# Substitutions in a minibinder against a bacterial DUF433 domain-containing protein

Target, a bacterial DUF433 domain-containing protein (possibly a single domain of it): MKEKKFVQEVTLDDELKYEITKTQREGKITCGEATQIAYDLKKPMLKVGQTLDVLGVKIIECQLGLFGYKPQKKIVSPHVDVTPELKKVIEEKATDGELTCIEAWHIADRFSVPKVKVSSVCEALGIKIKSCQLGAF

Starting minibinder, 77 residues: GSAAEDRYYEDAAERMYRSKIEEFAERVRRERGSISKADFDREADAYARRFLSPADAYYFMRALARFMRRRGILRDN

This is the structural model for those sequences.
């Protein structure tokens, strides 16, 4: 029954399944590792995330500092130095107080700052980060 | 400040990239026992560039160096 159902949902990419299984440790994979798999295999990030869900592999070490750590507190801090320019761009890209994960990465690259600085500024401004590229949130 | 902010991001990087830090450090320990500062600077930079932006890599390398130094895997000179 399960094998038949799983085979019928065989739209799962076997190449992704293999790489995830090889890379994961104790049912866990980092955001960075999953991202690298997507990059190396030229697959969409969301497809990697969907495959992780089917395989029961948990994403850890979010590169925005939002989830997947020990202790389980997120890393972001509201006590960051916020330049007017960074604040303005974050506010311009946010829609209804929300910024997507991919937009946060692009902003970090644009300003040459660590990704966790962008998420920490969002925390200070009360802007929620949504739409994880891997689908974790 | 600047020094406090750098320490914050270095601490954050140690938690955020713990798996990659451990991977690099364990490979060095297993294959070489320890690594010189010069070899570390070159090799850790090459490793980090494969998956991190320059800004993220800066704090990753500081966290990695601290992690390895505490464990006797990175020599001071």
């Amino acid at each position: 029954m399960k094998e038949k159902k799983f085979v019928q949902e065989v739209t799962l990419d076997d190449e992704l399944k293999y790489e995830i299984t090889k890379t994961q440790r104790e049912g866990k994979i980092t955001c960075g590792e999953a991202t690298q798999i997507a990059y190396d295999l030229k697959k969409p990030m969301l497809k990697v995330g969907q495959t992780l869900d089917v395989l029961g592999v948990k994403i850890i070490e979010c590169q925005l500092g939002l989830f997947g750590y020990k202790p389980q507190k997120k890393i972001v801090s509201p006590h960051v130095d916020v330049t007017p320019e960074l604040k303005k761009v974050i506010e311009e890209k946010a829609t209804d107080g929300e910024l997507t994960c991919i937009e946060a990465w692009h902003i970090a690259d644009r300003f040459s700052v660590p990704k966790v600085k962008v998420s920490s500024v969002c925390e200070a401004l009360g802007i929620k980060i949504k739409s994880c590229q891997l689908g974790a949130f | 400040g600047s020094a406090a902010e750098d320490r914050y991001y270095e601490d954050a990087a140690e938690r955020m990239y713990r798996s990659k830090i451990e991977e690099f450090a364990e490979r060095v320990r297993r294959e070489r026992g320890s690594i010189s500062k010069a070899d570390f600077d070159r090799e850790a930079d090459a490793y980090a560039r494969r998956f991190l932006s320059p800004a993220d890599a800066y704090y990753f390398m500081r966290a990695l160096a601290r992690f390895m130094r505490r464990r006797g895997i990175l020599r001071d000179n």

The site on the target is made largely of loops, including E61 to G65, Y69 and I75 to D81. Beside them lie S112 to P114, the helical residues K115 to K117, and a further helical surface bearing G32, E33 and D40.

The starting binder meets this surface with helices 1 and 3. Helix 1 stretches from target D81 to target E33, while helix 3 lies against target V113 to K115. All structures and binding outcomes described here come from computation rather than measurement. Each variant is made from, and compared with, the best design so far, called the parent, and every substitution is in the binder.

## 1. D56->T

D56->T is predicted to impair binding severely. In the parent, this helix 3 aspartate rests against target P114, accepts a hydrogen bond from the backbone of target K115 and forms a salt bridge with its side chain. Threonine is neutral and branched, so it cannot keep the salt bridge and may fit poorly against the backbone. This is an inference, as the variant cannot be placed reliably on the target.

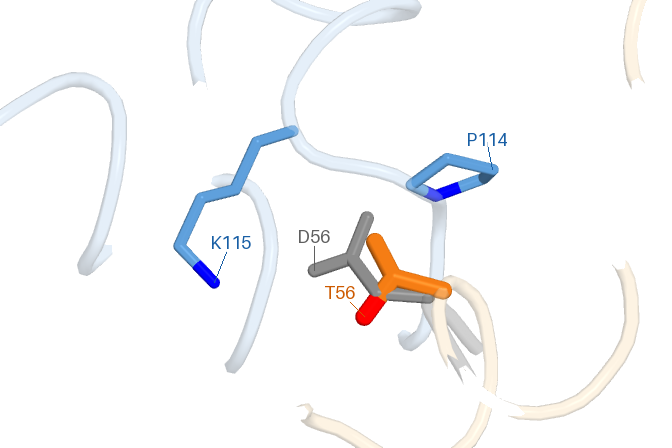
D56->T overlaid on the parent's pose near target P114 and K115, with the old side chain in gray, the new one in orange and target residues in blue. In every panel, a dashed line is a polar contact in that particular model; some don't hold up in repeat predictions, and the text doesn't count them.

## 2. Y8->E + L52->F

With Y8->E + L52->F, predicted affinity is much lower. Binder Y8, in helix 1, lies against target S77 and hydrogen bonds to the backbone of target I75 and S77, whereas binder L52, in a loop, only grazes target Q63. No dependable complex emerges for the variant. Exchanging a ring for a charge at position 8 is a plausible cause, but the bulkier residue at 52 could also contribute.

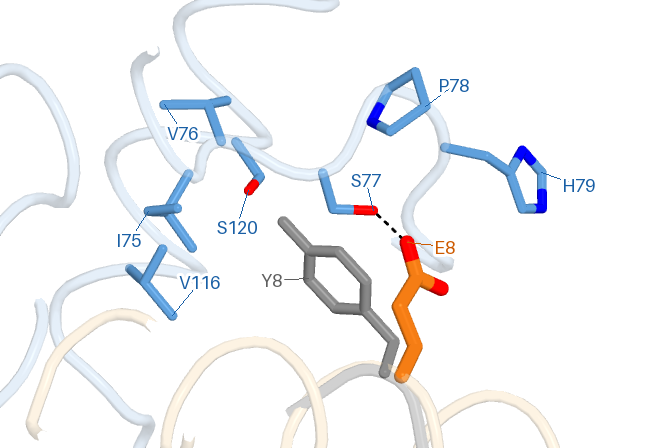
Y8->E with target I75 to H79, V116 and S120.

## 3. Y17->H

Y17->H leaves computed binding about the same, and the parent is kept. The helix 1 tyrosine sits against target Q63, while the smaller histidine gives up that contact and just brushes target E61. Tyrosine's packing here therefore seems dispensable.

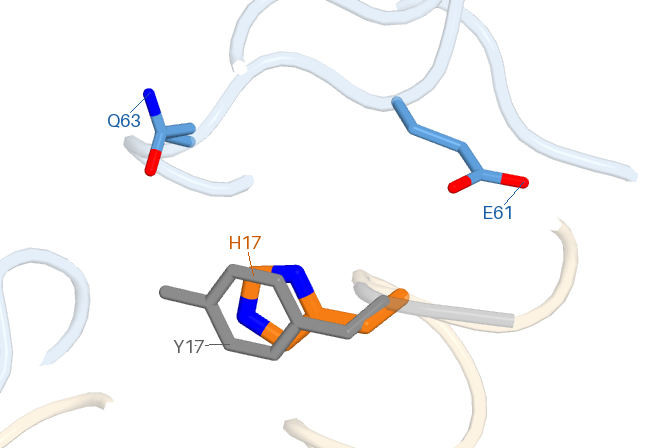
Y17->H beside target E61 and Q63.

## 4. M16->I + D56->V

The predicted effect of M16->I + D56->V is strongly negative. Binder M16 reaches from helix 1 into a pocket formed by target Q63, L64, G65, Y69, I75 and V116. The shorter, branched isoleucine may not fill this space, and valine at 56 can make neither the hydrogen bond nor the salt bridge to target K115. The variant's placement is uncertain, and the two effects cannot be separated.

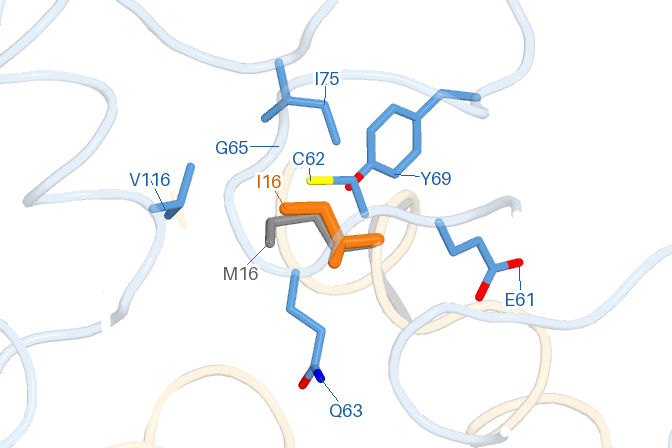
M16->I overlaid on the parent's pose, among target E61 to Q63, G65, Y69, I75 and V116.

## 5. M16->E

M16->E is predicted to destabilize the complex greatly. Glutamate is unbranched like methionine, but it would bring a carboxylate among target Y69, I75 and V116. The cost of stripping water from a charge in this pocket is a likely explanation, although there is no trustworthy bound structure to confirm it.

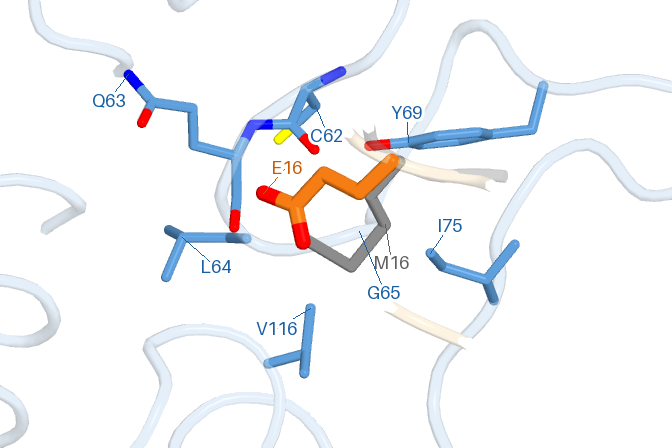
M16->E with target C62 to G65, Y69, I75 and V116.

## 6. D56->N

Computed binding goes down sharply with D56->N. Asparagine has nearly the shape of aspartate and can still form hydrogen bonds, yet the binder no longer has a well-defined position on the target. Together with the threonine result, this suggests that the negative charge facing target K115 is what matters.

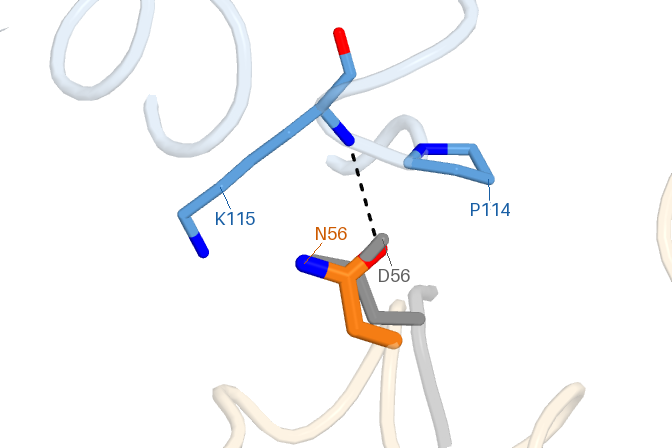
D56->N beside target P114 and K115.

## 7. A12->G

Predicted affinity is far lower for A12->G. The helix 1 alanine makes only glancing contact with target I75, and the variant yields no reliable complex, so contacts alone do not explain the size of the loss. Glycine favors helices much less than alanine does and may loosen the segment carrying binder Y8, Y9 and M16.

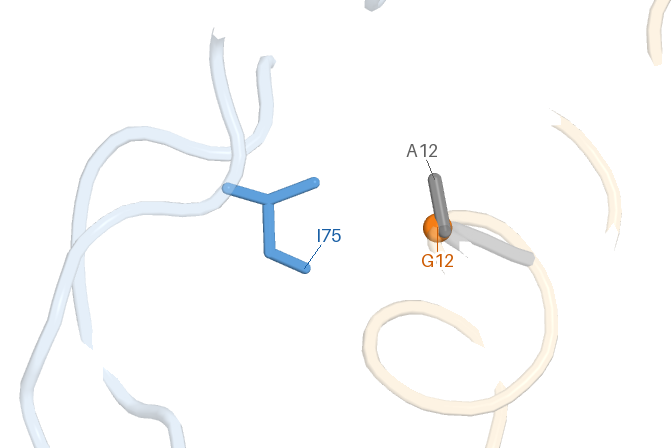
A12->G overlaid on the parent's pose, next to target I75.

## 8. K20->N

K20->N has a large negative predicted effect. The lysine extends from helix 1 to lie against target E33, which is also close to the like-charged binder E23. Asparagine is shorter, neutral and less suited to a helix, so it may lose the contact and leave that repulsion unbalanced. How the variant would sit on the target is unresolved.

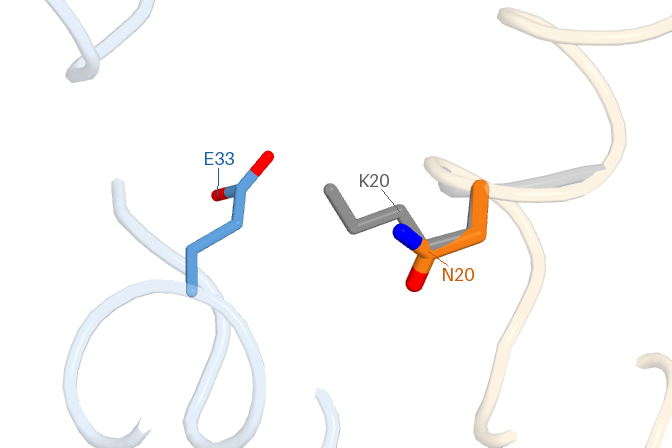
K20->N overlaid on the parent's pose, next to target E33.

## 9. A12->F

A12->F is predicted to impair binding, though less severely than glycine at the same position. A phenyl ring may be too large for the space beside target I75, but the modelled arrangement is too uncertain to show a clash. The two results suggest that position 12 suits a small, helix-favoring residue. The starting design remains the parent.

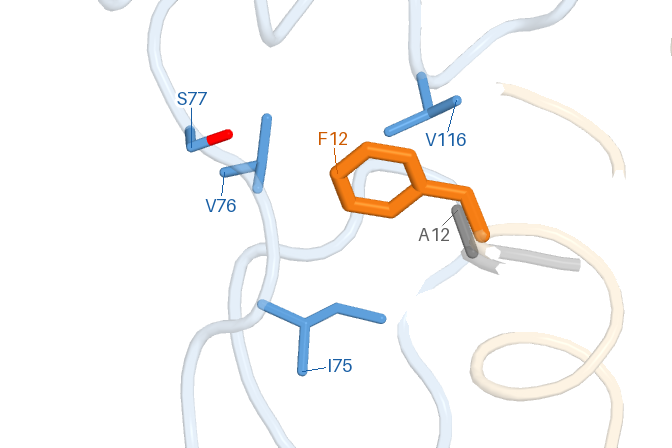
A12->F with target I75, V76, S77 and V116.

## 10. Y8->F

Y8->F is predicted to improve binding, and the variant becomes the parent. Removing the hydroxyl ends the hydrogen bonds to the backbone of target I75 and S77, and the ring now lies along target I75, V76 and S77. The broader packing apparently outweighs those bonds, which may have done little more than replace bonds to water. A preference for a nonpolar ring also fits the result of variant 2.

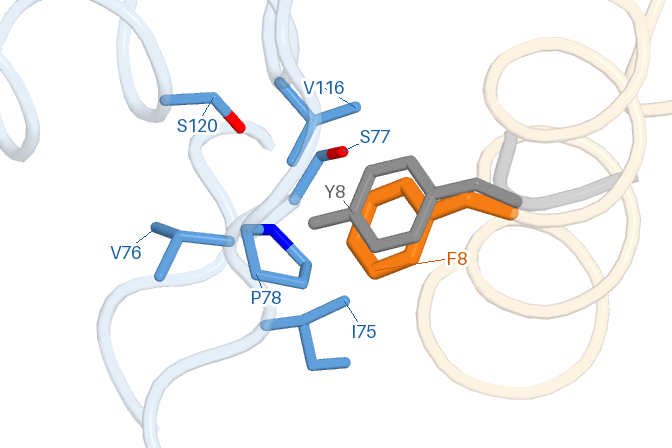
Y8->F with target I75 to P78, V116 and S120.

## 11. A65->K

Predicted affinity is essentially unchanged by A65->K. Neither residue at this helix 3 position keeps a contact with the target. Elsewhere, binder M16 gains packing against target G65 and binder K20 forms a salt bridge with target E33, without a net benefit. The substitution is not carried forward.

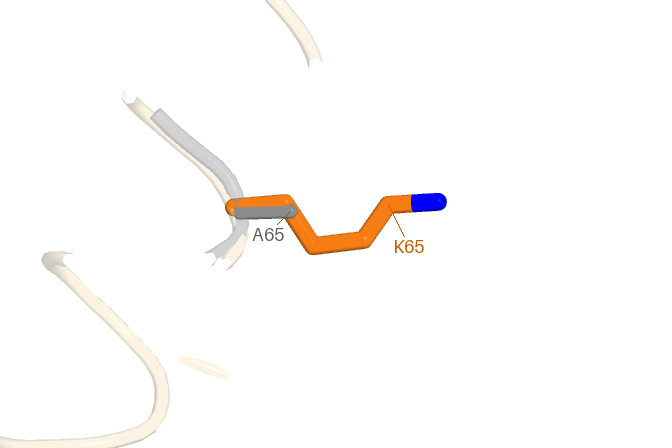
A65->K, with no target residue near enough to be drawn.

## 12. A55->V

A55->V is predicted to stabilize the complex and joins F8 in the parent. Both alanine and valine at this helix 3 position rest on target S112, V113 and P114, and the larger side chain probably covers the patch more fully.

Other contacts shift as well. Binder K20 packs and pairs with target E33, and binder F51 meets target G32, while binder F8 and D56 lose their packing against target I75 and P114, respectively. The K20 salt bridge also appears in the neutral variant 11, so it is unlikely to explain the gain alone.

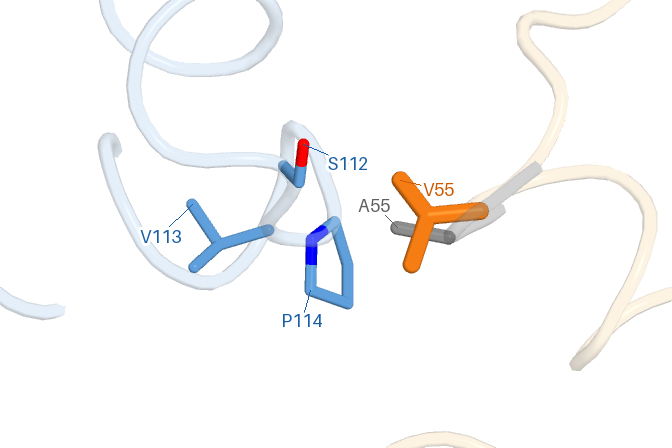
A55->V against target S112, V113 and P114.

## 13. E5->Q

The predicted effect of E5->Q is roughly neutral, and the parent keeps E5. This helix 1 glutamate forms a salt bridge with target K117 and a hydrogen bond to the backbone of target D81, but it also sits near the negative charge of that aspartate. Glutamine simply rests against target D81. The lost attractions and the relieved repulsion may about cancel.

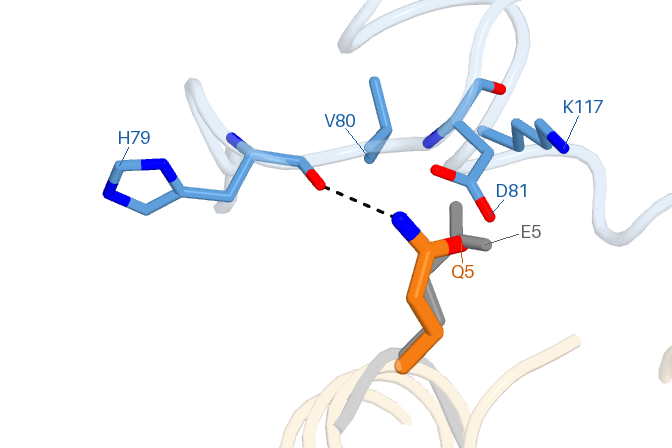
E5->Q with target H79, V80, D81 and K117.

## 14. S19->A + D56->S

Computed binding goes down steeply for S19->A + D56->S. In the parent, helix 1 residue S19 hydrogen bonds to target E61 through both its backbone and its hydroxyl. Alanine lacks that hydroxyl, serine at 56 lacks the charge that pairs with target K115, and no convincing bound arrangement is found. The earlier results at position 56 suggest that this change could suffice, so the cost of alanine at 19 remains unknown.

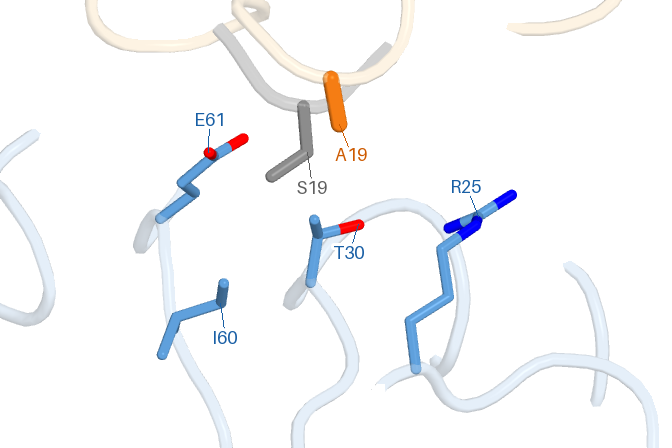
S19->A with target R25, T30, I60 and E61.

## 15. Y58->R

Predicted affinity is higher with Y58->R, which is added to the parent. Neither side chain at this helix 3 position makes lasting contact with the target. Elsewhere, the backbone of binder F51 gains a hydrogen bond to target Q63, and binder E23 loses a salt bridge with target R25. These changes do not clearly explain the gain, which may arise indirectly from the binder's shape or charge.

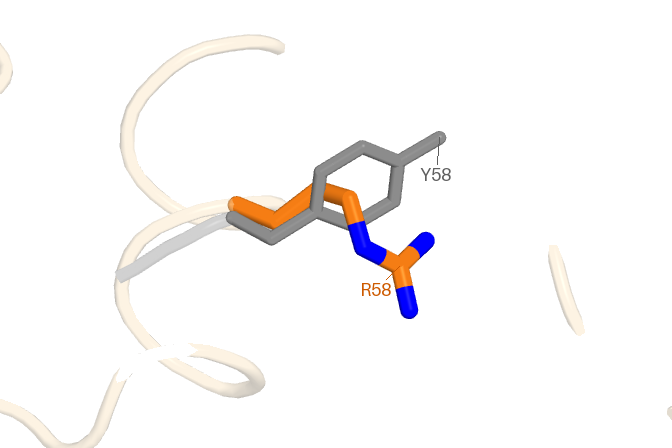
Y58->R, with no target residue close enough to show.

## 16. R32->K + P54->K

R32->K + P54->K has a positive predicted effect, and both substitutions pass into the parent. Neither position engages the target steadily before or after, so the contacts offer no explanation. The change at 32, in helix 1, preserves charge, while the one at 54 adds a positive charge and frees the backbone of helix 3 from a proline's constraint. Neither can be credited separately.

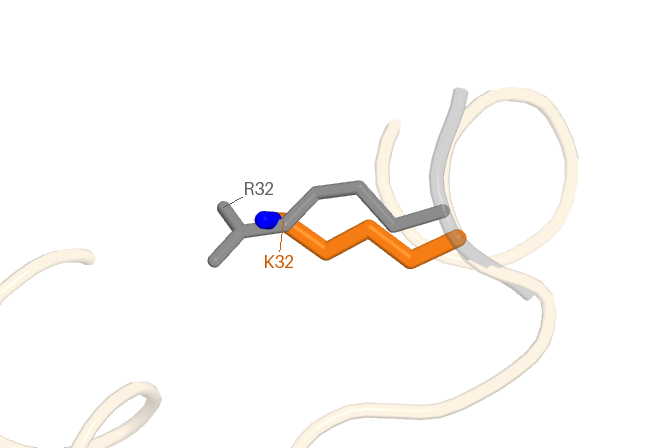
R32->K, with no target residue within drawing range.

## 17. S19->D

S19->D is predicted to destabilize the complex markedly, and the parent is retained. The serine's hydrogen bonds to target E61 disappear, and the aspartate places a negative charge beside that glutamate. Binder E5 also loses its packing against target D81, binder F51 loses its hydrogen bond to target Q63, and binder E23 is no longer close to target E33. Repulsion at position 19 may thus disturb the wider interface.

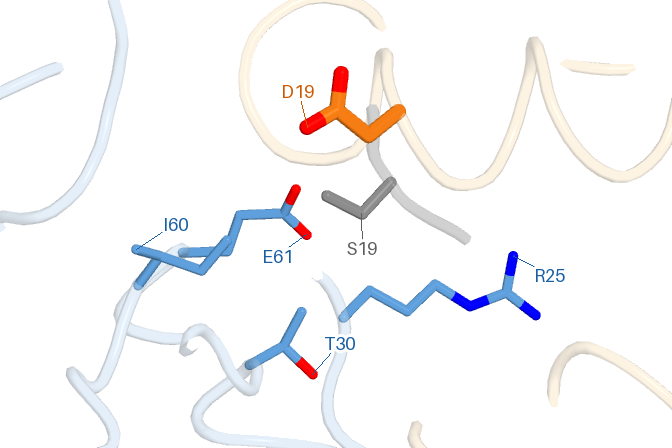
S19->D with target R25, T30, I60 and E61.

## Final design

The best design overall is variant 16: GSAAEDRFYEDAAERMYRSKIEEFAERVRREKGSISKADFDREADAYARRFLSKVDARYFMRALARFMRRRGILRDN

It carries Y8->F + R32->K + P54->K + A55->V + Y58->R. Its predicted affinity is much higher than that of the starting design, and its interface is modelled with confidence.

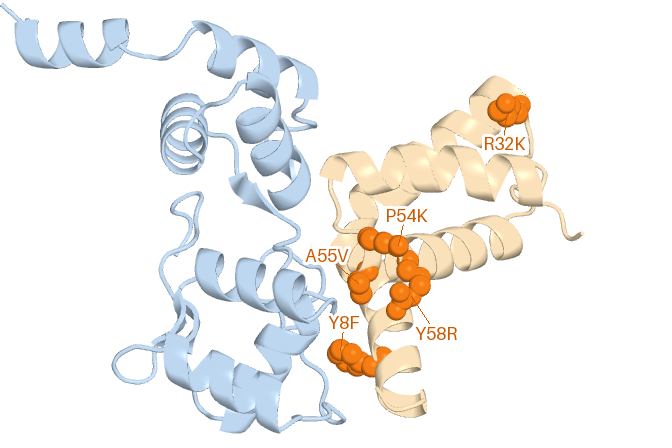
The whole final complex, with the target in pale blue, the binder in pale orange and the side chains that differ from the start as orange spheres.

## What the predictions favor for this target

The predictions favor nonpolar packing from both contacting helices. On helix 1, this means a phenyl ring at position 8 along target I75 to P78, and methionine at 16 among target Q63, Y69, I75 and V116. On helix 3, valine is preferred to alanine at 55, over target S112 to P114. Binder Y9 and Y59 also cover target P114, and binder F51 and R50 reach target G32 and D40, respectively, although no variant tests these positions.

Around this packing, the favored polar residues complement the target's charges: aspartate at 56 for target K115, serine at 19 for target E61, and lysine at 20 for target E33. Alanine is preferred at 12 despite its slight contact. Glutamine at 5, histidine at 17 and lysine at 65 are tolerated. Away from the interface, arginine at 58 and the lysine pair at 32 and 54 raise predicted affinity for reasons that remain unclear.

The predictions argue against removing the negative charge at 56, even with a residue of similar shape, and against placing an acid at 16 or 19. They also disfavor shortening the lysine at 20 to a neutral asparagine, and putting either glycine or a bulky ring at 12.